# Fitting a helical minibinder to a sulfurtransferase

This site on a sulfurtransferase from Rhodobacterales poses a problem of mixed chemistry. Charged side chains sit beside a methionine and a stretch of very small residues, so a binder has to negotiate charge, grease and shape at once. Ours is a 73-residue minibinder that faces the target with two helices and the loop between them.

Target sequence: MFNLKALFGTGLDAADAIEKHRNGTITVVDVRDLTEVRTSGLARGALHIPLSSLQKKADPKNPEFITDLHANACIALYCASGARSMAGKRILKKLGYQNVHNIGGLDHWRRAGGVVEAI

Starting binder: MPLSVEEQIEIIIELIERSIEDQKLFMRMARESSDEDITPEGVRKMLQSFRENLQRYFERLFELLKERKKEKQ

Predicted complex (target, then binder):
């Protein structure tokens, strides 16, 4: 009945992101606070960029720009529940990123078989 | 170094506070947006996630508060 992809727009879900991540064709970003990541761990291979610094670190004109955000055209964001990832998608789109997906919370990544590692 | 009971309590409170801020963030975005990312199904799922996370956090907080009380005895 529910279409999970429709829940977060027409983009990828967590299972799609895990597959593409294994193939090296997607960049996965955790936009939670450091405290949350220390408590739960981080999706394996994800960049950790808290939402509060995302605009700065995703802007190539900024000295703090993280070049790994340009490694792949496809970017997946997750947080605890999807709210910050929704906001993060808007931030990246305004900066010119065109292939950005909200894959919900870390629990969606884990339930889809994604590896979570302690930091 | 393992975290003390008091440190664990503060972390749980931070997680509860973050969940409140996430709800406020969603409401602000709902006011400002009519795009396809906000659907009735999306709202229900996100609300379920808030509920489940907060229940888990408060349960952990109560466990820690009991543990702290025992340590002070």
């Amino acid at each position: 009945m529910f279409n999970l992809k429709a829940l977060f727009g027409t983009g990828l879900d967590a299972a799609d992101a895990i597959e593409k991540h294994r193939n090296g064709t997607i960049t996965v970003v955790d936009v939670r606070d450091l405290t949350e990541v220390r408590t739960s761990g981080l999706a394996r291979g994800a960049l950790h960029i808290p939402l509060s610094s995302l605009q700065k670190k995703a802007d190539p004109k900024n000295p703090e720009f993280i070049t790994d955000l340009h490694a792949n055209a496809c970017i997946a964001l997750y947080c605890a529940s999807g709210a910050r990832s929704m906001a993060g998608k808007r931030i990246l789109k305004k900066l010119g990123y065109q292939n950005v997906h909200n894959i919900g919370g870390l629990d969606h990544w884990r339930r889809a078989g994604g590896v979570v590692e302690a930091i | 170094m393992p975290l003390s009971v008091e440190e664990q309590i503060e972390i749980i409170i931070e997680l509860i506070e973050r969940s409140i801020e996430d709800q406020k963030l969603f409401m602000r975005m709902a006011r400002e947006s009519s795009d396809e990312d906000i659907t009735p199904e999306g709202v229900r799922k996100m609300l379920q996630s808030f509920r489940e996370n907060l229940q888990r956090y408060f349960e952990r907080l109560f466990e820690l508060l009991k543990e702290r009380k025992k340590e002070k005895q």

Nothing here is measured: the structures are computed, and every effect comes from a model's score for the predicted interface. Each variant is compared with the working design, the best so far, and all swaps are in the binder.

## The loop and the first helix

What happens when two loop acids trade identities, with Glu36Asp and Asp37Glu? The binder's Glu36 grazes the target's Gly9 and Thr10, while Asp37 forms a salt bridge with the target's Lys89.

Result: The variant comes out ahead in the prediction and becomes the working design. Asp36 brushes the target's Phe8, and Glu37 pairs with its Arg90. The longer acid may reach a better partner, though the two swaps cannot be separated.

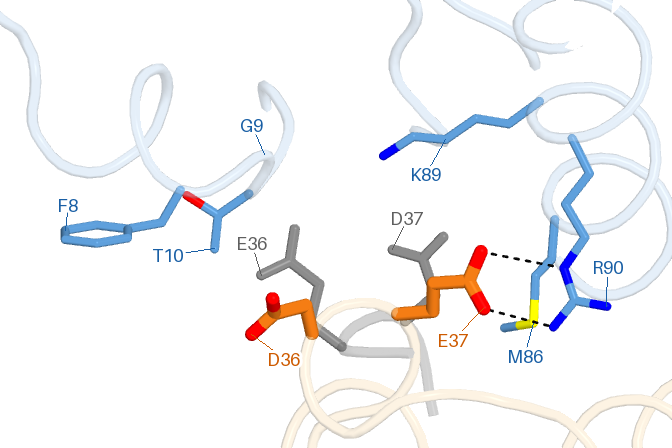
Glu36Asp and Asp37Glu near the target's Phe8, Lys89 and Arg90, with old side chains gray, new ones orange and target residues blue. Dashes in these pictures mark polar contacts in a single prediction; the text goes by what most predictions agree on, which may be fewer bonds.

How does Ile11Phe fare? Ile11, on the first helix, lightly touches the target's Thr35 and Thr39.

Result: It is inferior by the score and is dropped. Phe11 finds no lasting contact, so the ring apparently adds bulk where the target cannot use it.

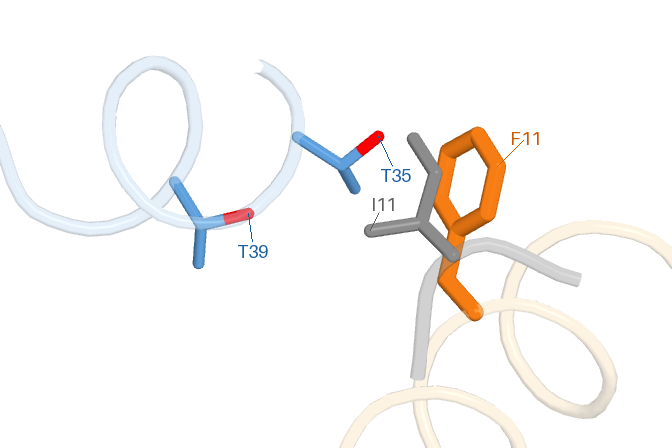
Ile11Phe with the target's Thr35 and Thr39.

What about Glu14Asp, Leu25Phe, Phe26Arg and Asn53Glu together? On the first helix, Glu14 hydrogen-bonds to the target's Thr35, Leu25 lies against its Arg84 and Ala87, and Phe26 against its Met86. Asn53, on the second, hydrogen-bonds to the target's Ser81.

Result: This set falls far behind, and the model cannot place the binder reliably. Putting a charge into the greasy contact with Met86 is one plausible cause among several.

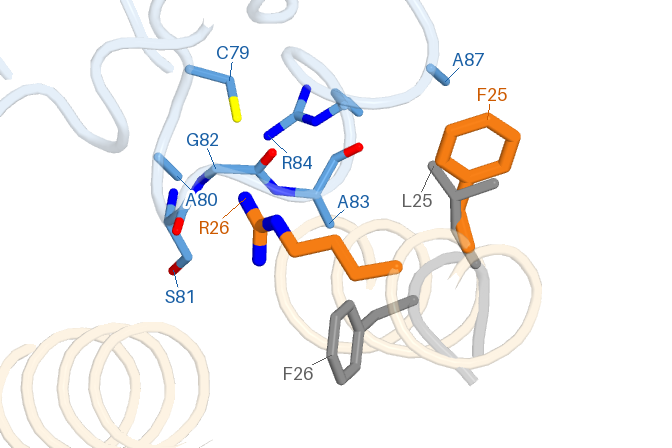
Leu25Phe and Phe26Arg, laid onto the earlier design's pose, with the target's stretch from Cys79 to Arg84 and its Ala87.

Where do Ile11Met, Arg18Gln, Asp36Asn and Glu37Met lead? Ile11 and Asp36 make only glancing contacts. Arg18 bridges to the target's Asp33 and rests against its Glu36 and like-charged Arg84, while Glu37 pairs with its Arg90.

Result: The variant is far inferior by the score, with no dependable binding arrangement. Both of those salt bridges lose their binder charge, which may explain the drop.

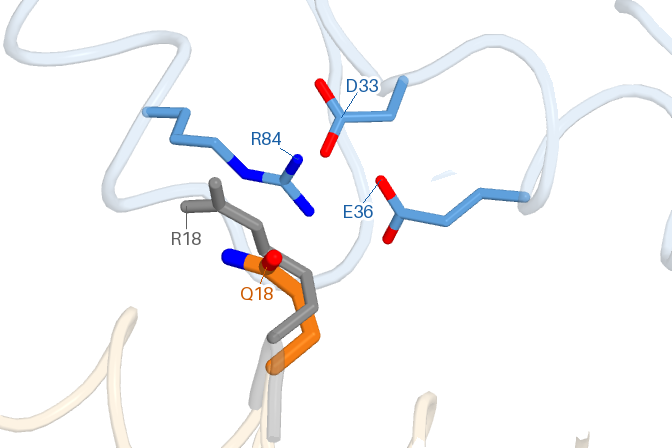
Arg18Gln with the target's Asp33, Glu36 and Arg84.

## Around the target's Ser81 and Met86

What does Asn53Val do on its own? Asn53 offers its amide to the target's Ser81 in a hydrogen bond.

Result: Valine is superior by the score and joins the working design. It only skims the target's Ala80, Ser81 and Asp107. Elsewhere, Met29 gains contact with the target's Ala83, and Glu37 with its Met86 and Asn102, while Glu14 loses its hydrogen bond and Met46 its contact with Ser81. A compact, nonpolar side chain may let the binder settle differently, and that fit could be worth more than the hydrogen bonds.

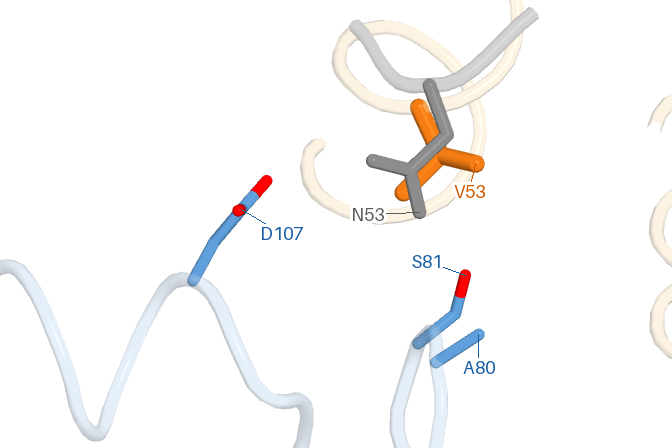
Asn53Val with the target's Ala80, Ser81 and Asp107.

How does the interface respond to Phe26Trp, Ser34Thr, Ile38Arg and Phe50Asp? Phe26 and the loop's Ile38 both lean on the target's Met86, Phe50 covers its Ser81 and Ala83, and Ser34 has no regular partner.

Result: The prediction puts this variant far behind. Trp26 shifts to the target's Gly82 and Ala83, and Thr34 remains unengaged. Arg38 still meets Met86 but brings positive charge near the target's Arg90. Asp50 hydrogen-bonds to Ser81, while Ser49 loses its bond to that residue's backbone. Repulsion and weaker nonpolar packing could both contribute.

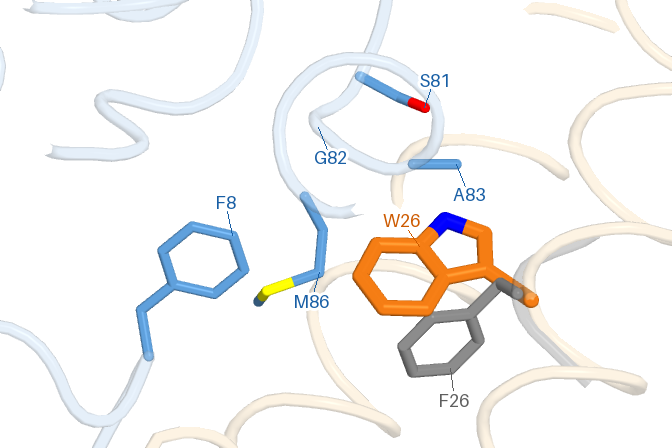
Phe26Trp with the target's Phe8, Ser81, Gly82, Ala83 and Met86.

What comes of Leu15Phe, Ser33Gly, Lys45Arg and Phe50Leu? Leu15 sits against the target's Glu36 and Thr39, and Phe50 against its Ser81 and Ala83. The binder's Ser33 and Lys45 have no persistent contacts at this stage.

Result: The combination comes out ahead, and all four swaps are carried forward. Phe15 spreads over the target's Thr35, Glu36 and Thr39, Gly33 grazes its Arg90, and Arg45 reaches its Leu7. Leu50 keeps only Ser81, against which Val53 now rests more fully, and Met29 loses Ala83. Broader coverage at positions 15 and 45 may help, but no swap can take individual credit.

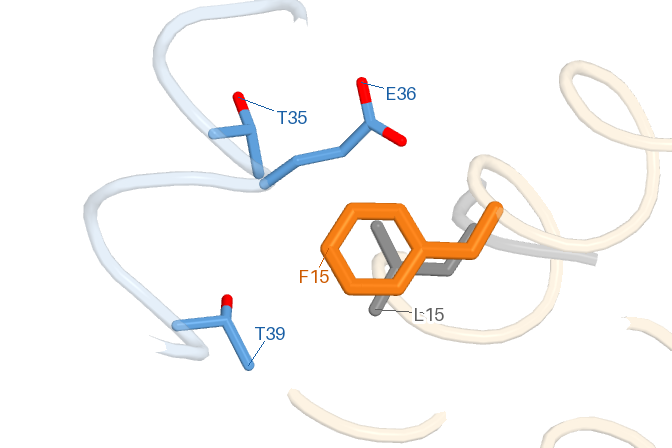
Leu15Phe with the target's Thr35, Glu36 and Thr39.

## The salt bridges and the second helix

What is the effect of Asp22Ala with Arg56His? Asp22 lies against the target's Arg84 and forms a salt bridge with it. On the second helix, Arg56 pairs with the target's Asp107.

Result: The pair is far inferior by the score, and the binder's position becomes uncertain. Alanine has no charge and histidine is shorter than arginine and usually neutral, so a salt bridge probably goes from each helix.

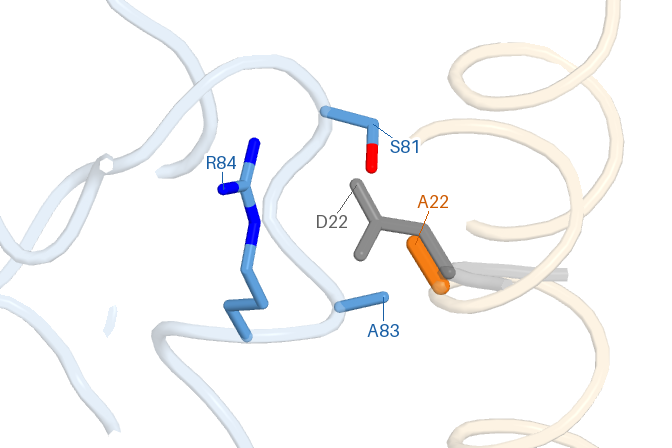
Asp22Ala with the target's Ser81, Ala83 and Arg84.

How do Arg18Tyr, Glu37Asp, Arg45Met and Met46Asn play out? Arg18 pairs with the target's Asp33, Glu37 touches its Met86 and pairs with its Arg90, and Arg45 leans on its Leu7. Met46 nestles among the target's Phe8, Gly82, Ala83 and Met86.

Result: They come out far behind, without a trustworthy model of the complex. A short, polar asparagine seems poorly suited to that nonpolar niche, though losing the charge at position 18 could matter as much.

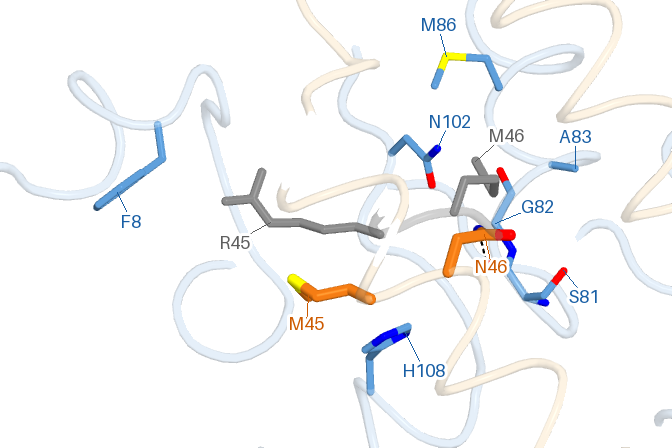
Met46Asn and Arg45Met with target residues including Phe8, Gly82, Ala83 and Met86.

What follows from Asp22Asn, Gly33Tyr, Arg45Phe and Ser49Asn? Asp22 pairs with the target's Arg84, Gly33 skims its Arg90, and Arg45 touches its Leu7. Ser49 sits against the target's Ser81 and hydrogen-bonds to its backbone.

Result: By the score this variant is far inferior, and the model settles on no convincing placement. Neutralizing Asp22 and enlarging two small residues are all plausible liabilities.

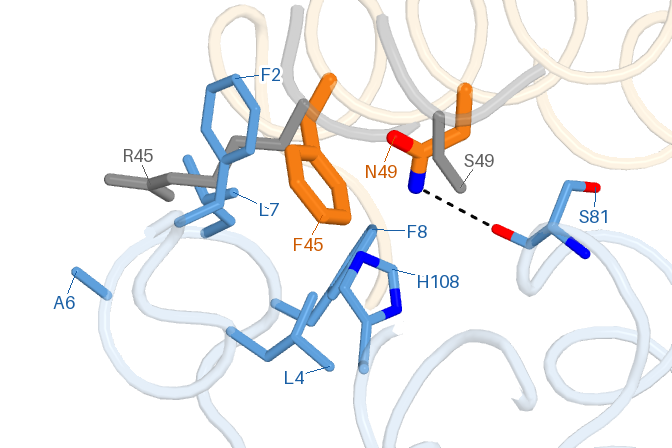
Arg45Phe and Ser49Asn with target residues including Leu7, Phe8, Ser81 and His108.

What does Ser49Tyr do alone? Ser49 holds its small hydroxyl side chain close to the target's Ser81, where it makes that backbone hydrogen bond.

Result: Tyrosine lands far behind in the prediction. It touches the target's Ser81 and His108, but the hydrogen bond disappears. Glu37 gains a salt bridge to the target's Lys89 yet loses Met86, while Met46 loses Ala83 and Leu50 loses Ser81. The ring probably props the second helix away from the surface.

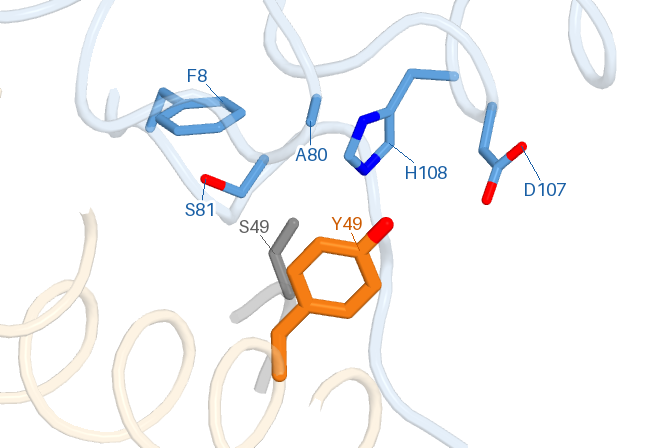
Ser49Tyr with target residues including Ala80, Ser81, Asp107 and His108.

## Along the first helix and into the loop

Does Ala30Val make a difference? Ala30 lies late in the first helix and has no consistent contact with the target.

Result: The two designs are about level by the score, so alanine stays. Valine makes no lasting contact either, which likely explains the tie.

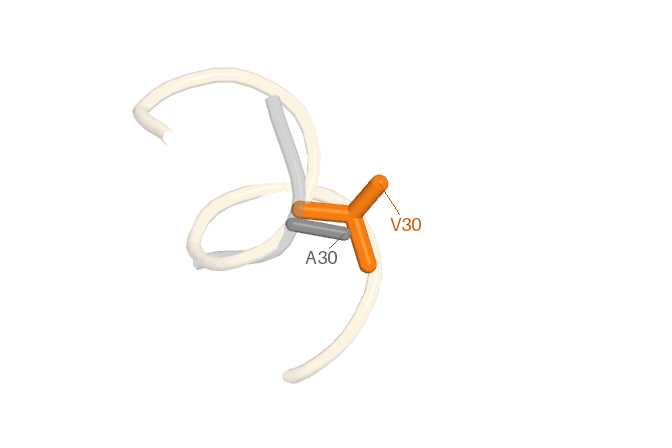
Ala30Val, with no target residue close enough to be drawn.

How do Ile11Phe, Phe15Leu, Ser49Thr and Leu50Phe behave together? Ile11 brushes the target's Thr35 and Thr39, and Phe15 covers both along with its Glu36. Ser49 and Leu50 meet the target's Ser81.

Result: The variant comes out far behind. Phe11 is again unengaged, and Leu15 keeps only the target's Glu36. Thr49 touches Ser81 without the hydrogen bond, and Val53 loses its packing there. Phe50 and Met29 regain the target's Ala83, but that apparently cannot offset the losses.

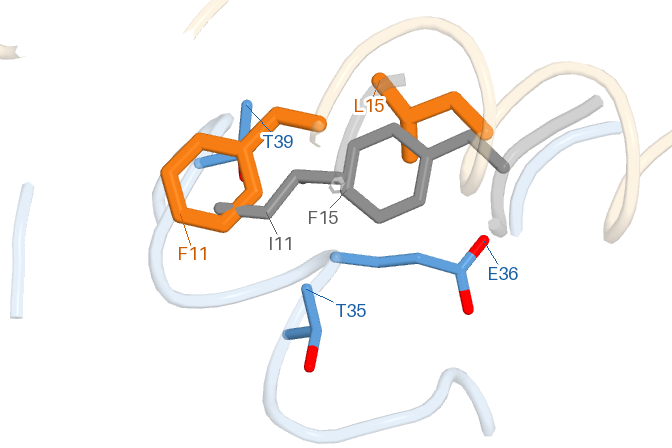
Phe15Leu and Ile11Phe with the target's Thr35, Glu36 and Thr39.

What happens with Phe26Met? The ring of Phe26 rests on the target's Met86.

Result: This single swap is far inferior by the score. Met26 gives up Met86 and merely grazes the target's Ala83. Val53 also loses Ser81, though Glu37 gains a bridge to the target's Lys89. Since methionine is nonpolar too, the size and shape of the phenyl ring seem to matter.

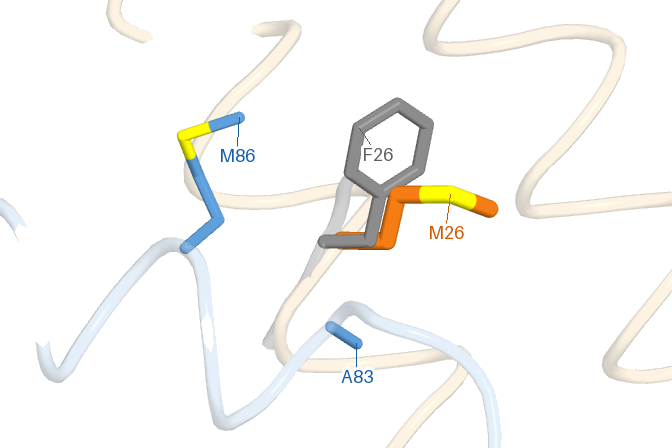
Phe26Met with the target's Ala83 and Met86.

What do Phe15Ile, Met29His, Gly33Arg and Arg45Thr bring? Phe15 spans the target's Thr35, Glu36 and Thr39. Met29 lies across its Met86, Ala87 and Arg90, with a backbone hydrogen bond to the last. Gly33 skims Arg90, and Arg45 touches the target's Leu7.

Result: The prediction leaves this set far behind. Ile15 keeps the same partners, and His29 hydrogen-bonds to Arg90 but loses Ala87. Arg33 finds no stable partner, Thr45 moves to the target's Phe2, and Val53 trades Ser81 for Ala80. These modest shifts do not readily explain so large a drop.

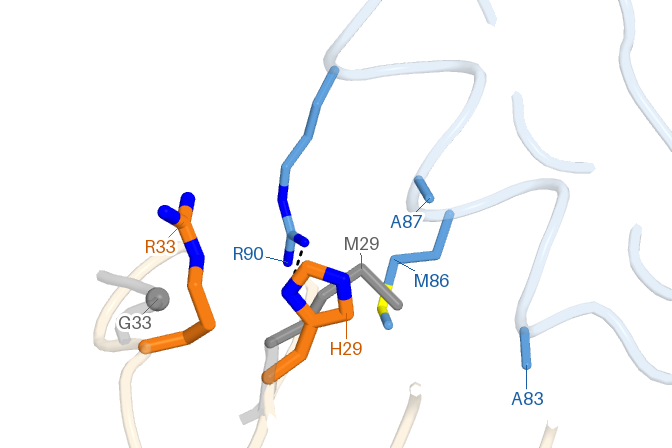
Met29His and Gly33Arg with the target's Ala83, Met86, Ala87 and Arg90.

How does Ile38Leu compare? Ile38 reaches from the loop to the target's Met86.

Result: The prediction is essentially unchanged, and isoleucine is retained. Leu38 keeps the Met86 contact, suggesting that either shape fits. New loop contacts with the target's Thr10, Lys89 and Arg90 bring no clear advantage.

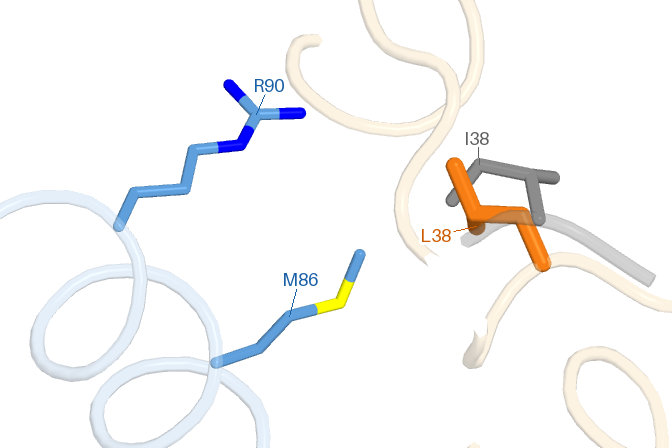
Ile38Leu with the target's Met86 and Arg90.

## What this target wants

The best design carries Leu15Phe, Ser33Gly, Glu36Asp, Asp37Glu, Lys45Arg, Phe50Leu and Asn53Val. It is far superior to the start by the score, and its interface is predicted with confidence.

Final binder: MPLSVEEQIEIIIEFIERSIEDQKLFMRMAREGSDDEITPEGVRRMLQSLREVLQRYFERLFELLKERKKEKQ

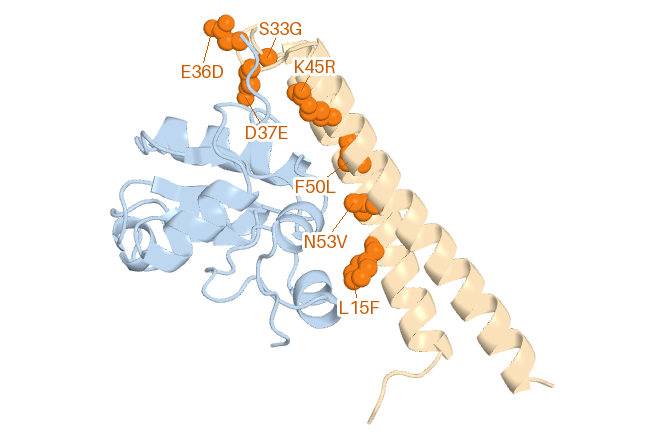
The final complex, with the target pale blue, the binder pale orange and side chains that differ from the start as orange spheres.

The predictions favor a nonpolar cluster around the target's Met86, built from the binder's Phe26, Met29, Met46 and isoleucine or leucine at position 38. Beside the target's Ser81, they favor a small, hydrogen-bonding Ser49 and a compact Val53. Phe15, Leu25, Arg45 and Leu50 extend the packing, though none is tested alone.

Around this core, the favored design pairs its Arg18, Asp22, Glu37 and Arg56 with the target's Asp33, Arg84, Arg90 and Asp107, respectively. Every variant that neutralizes any of these falls far behind, although always with several swaps at once.

The predictions argue most directly against phenylalanine at binder position 11, a bulky ring at 49 and trading away the phenyl ring at 26. They favor keeping the close fit at Ser81 and Met86, with complementary charges around it.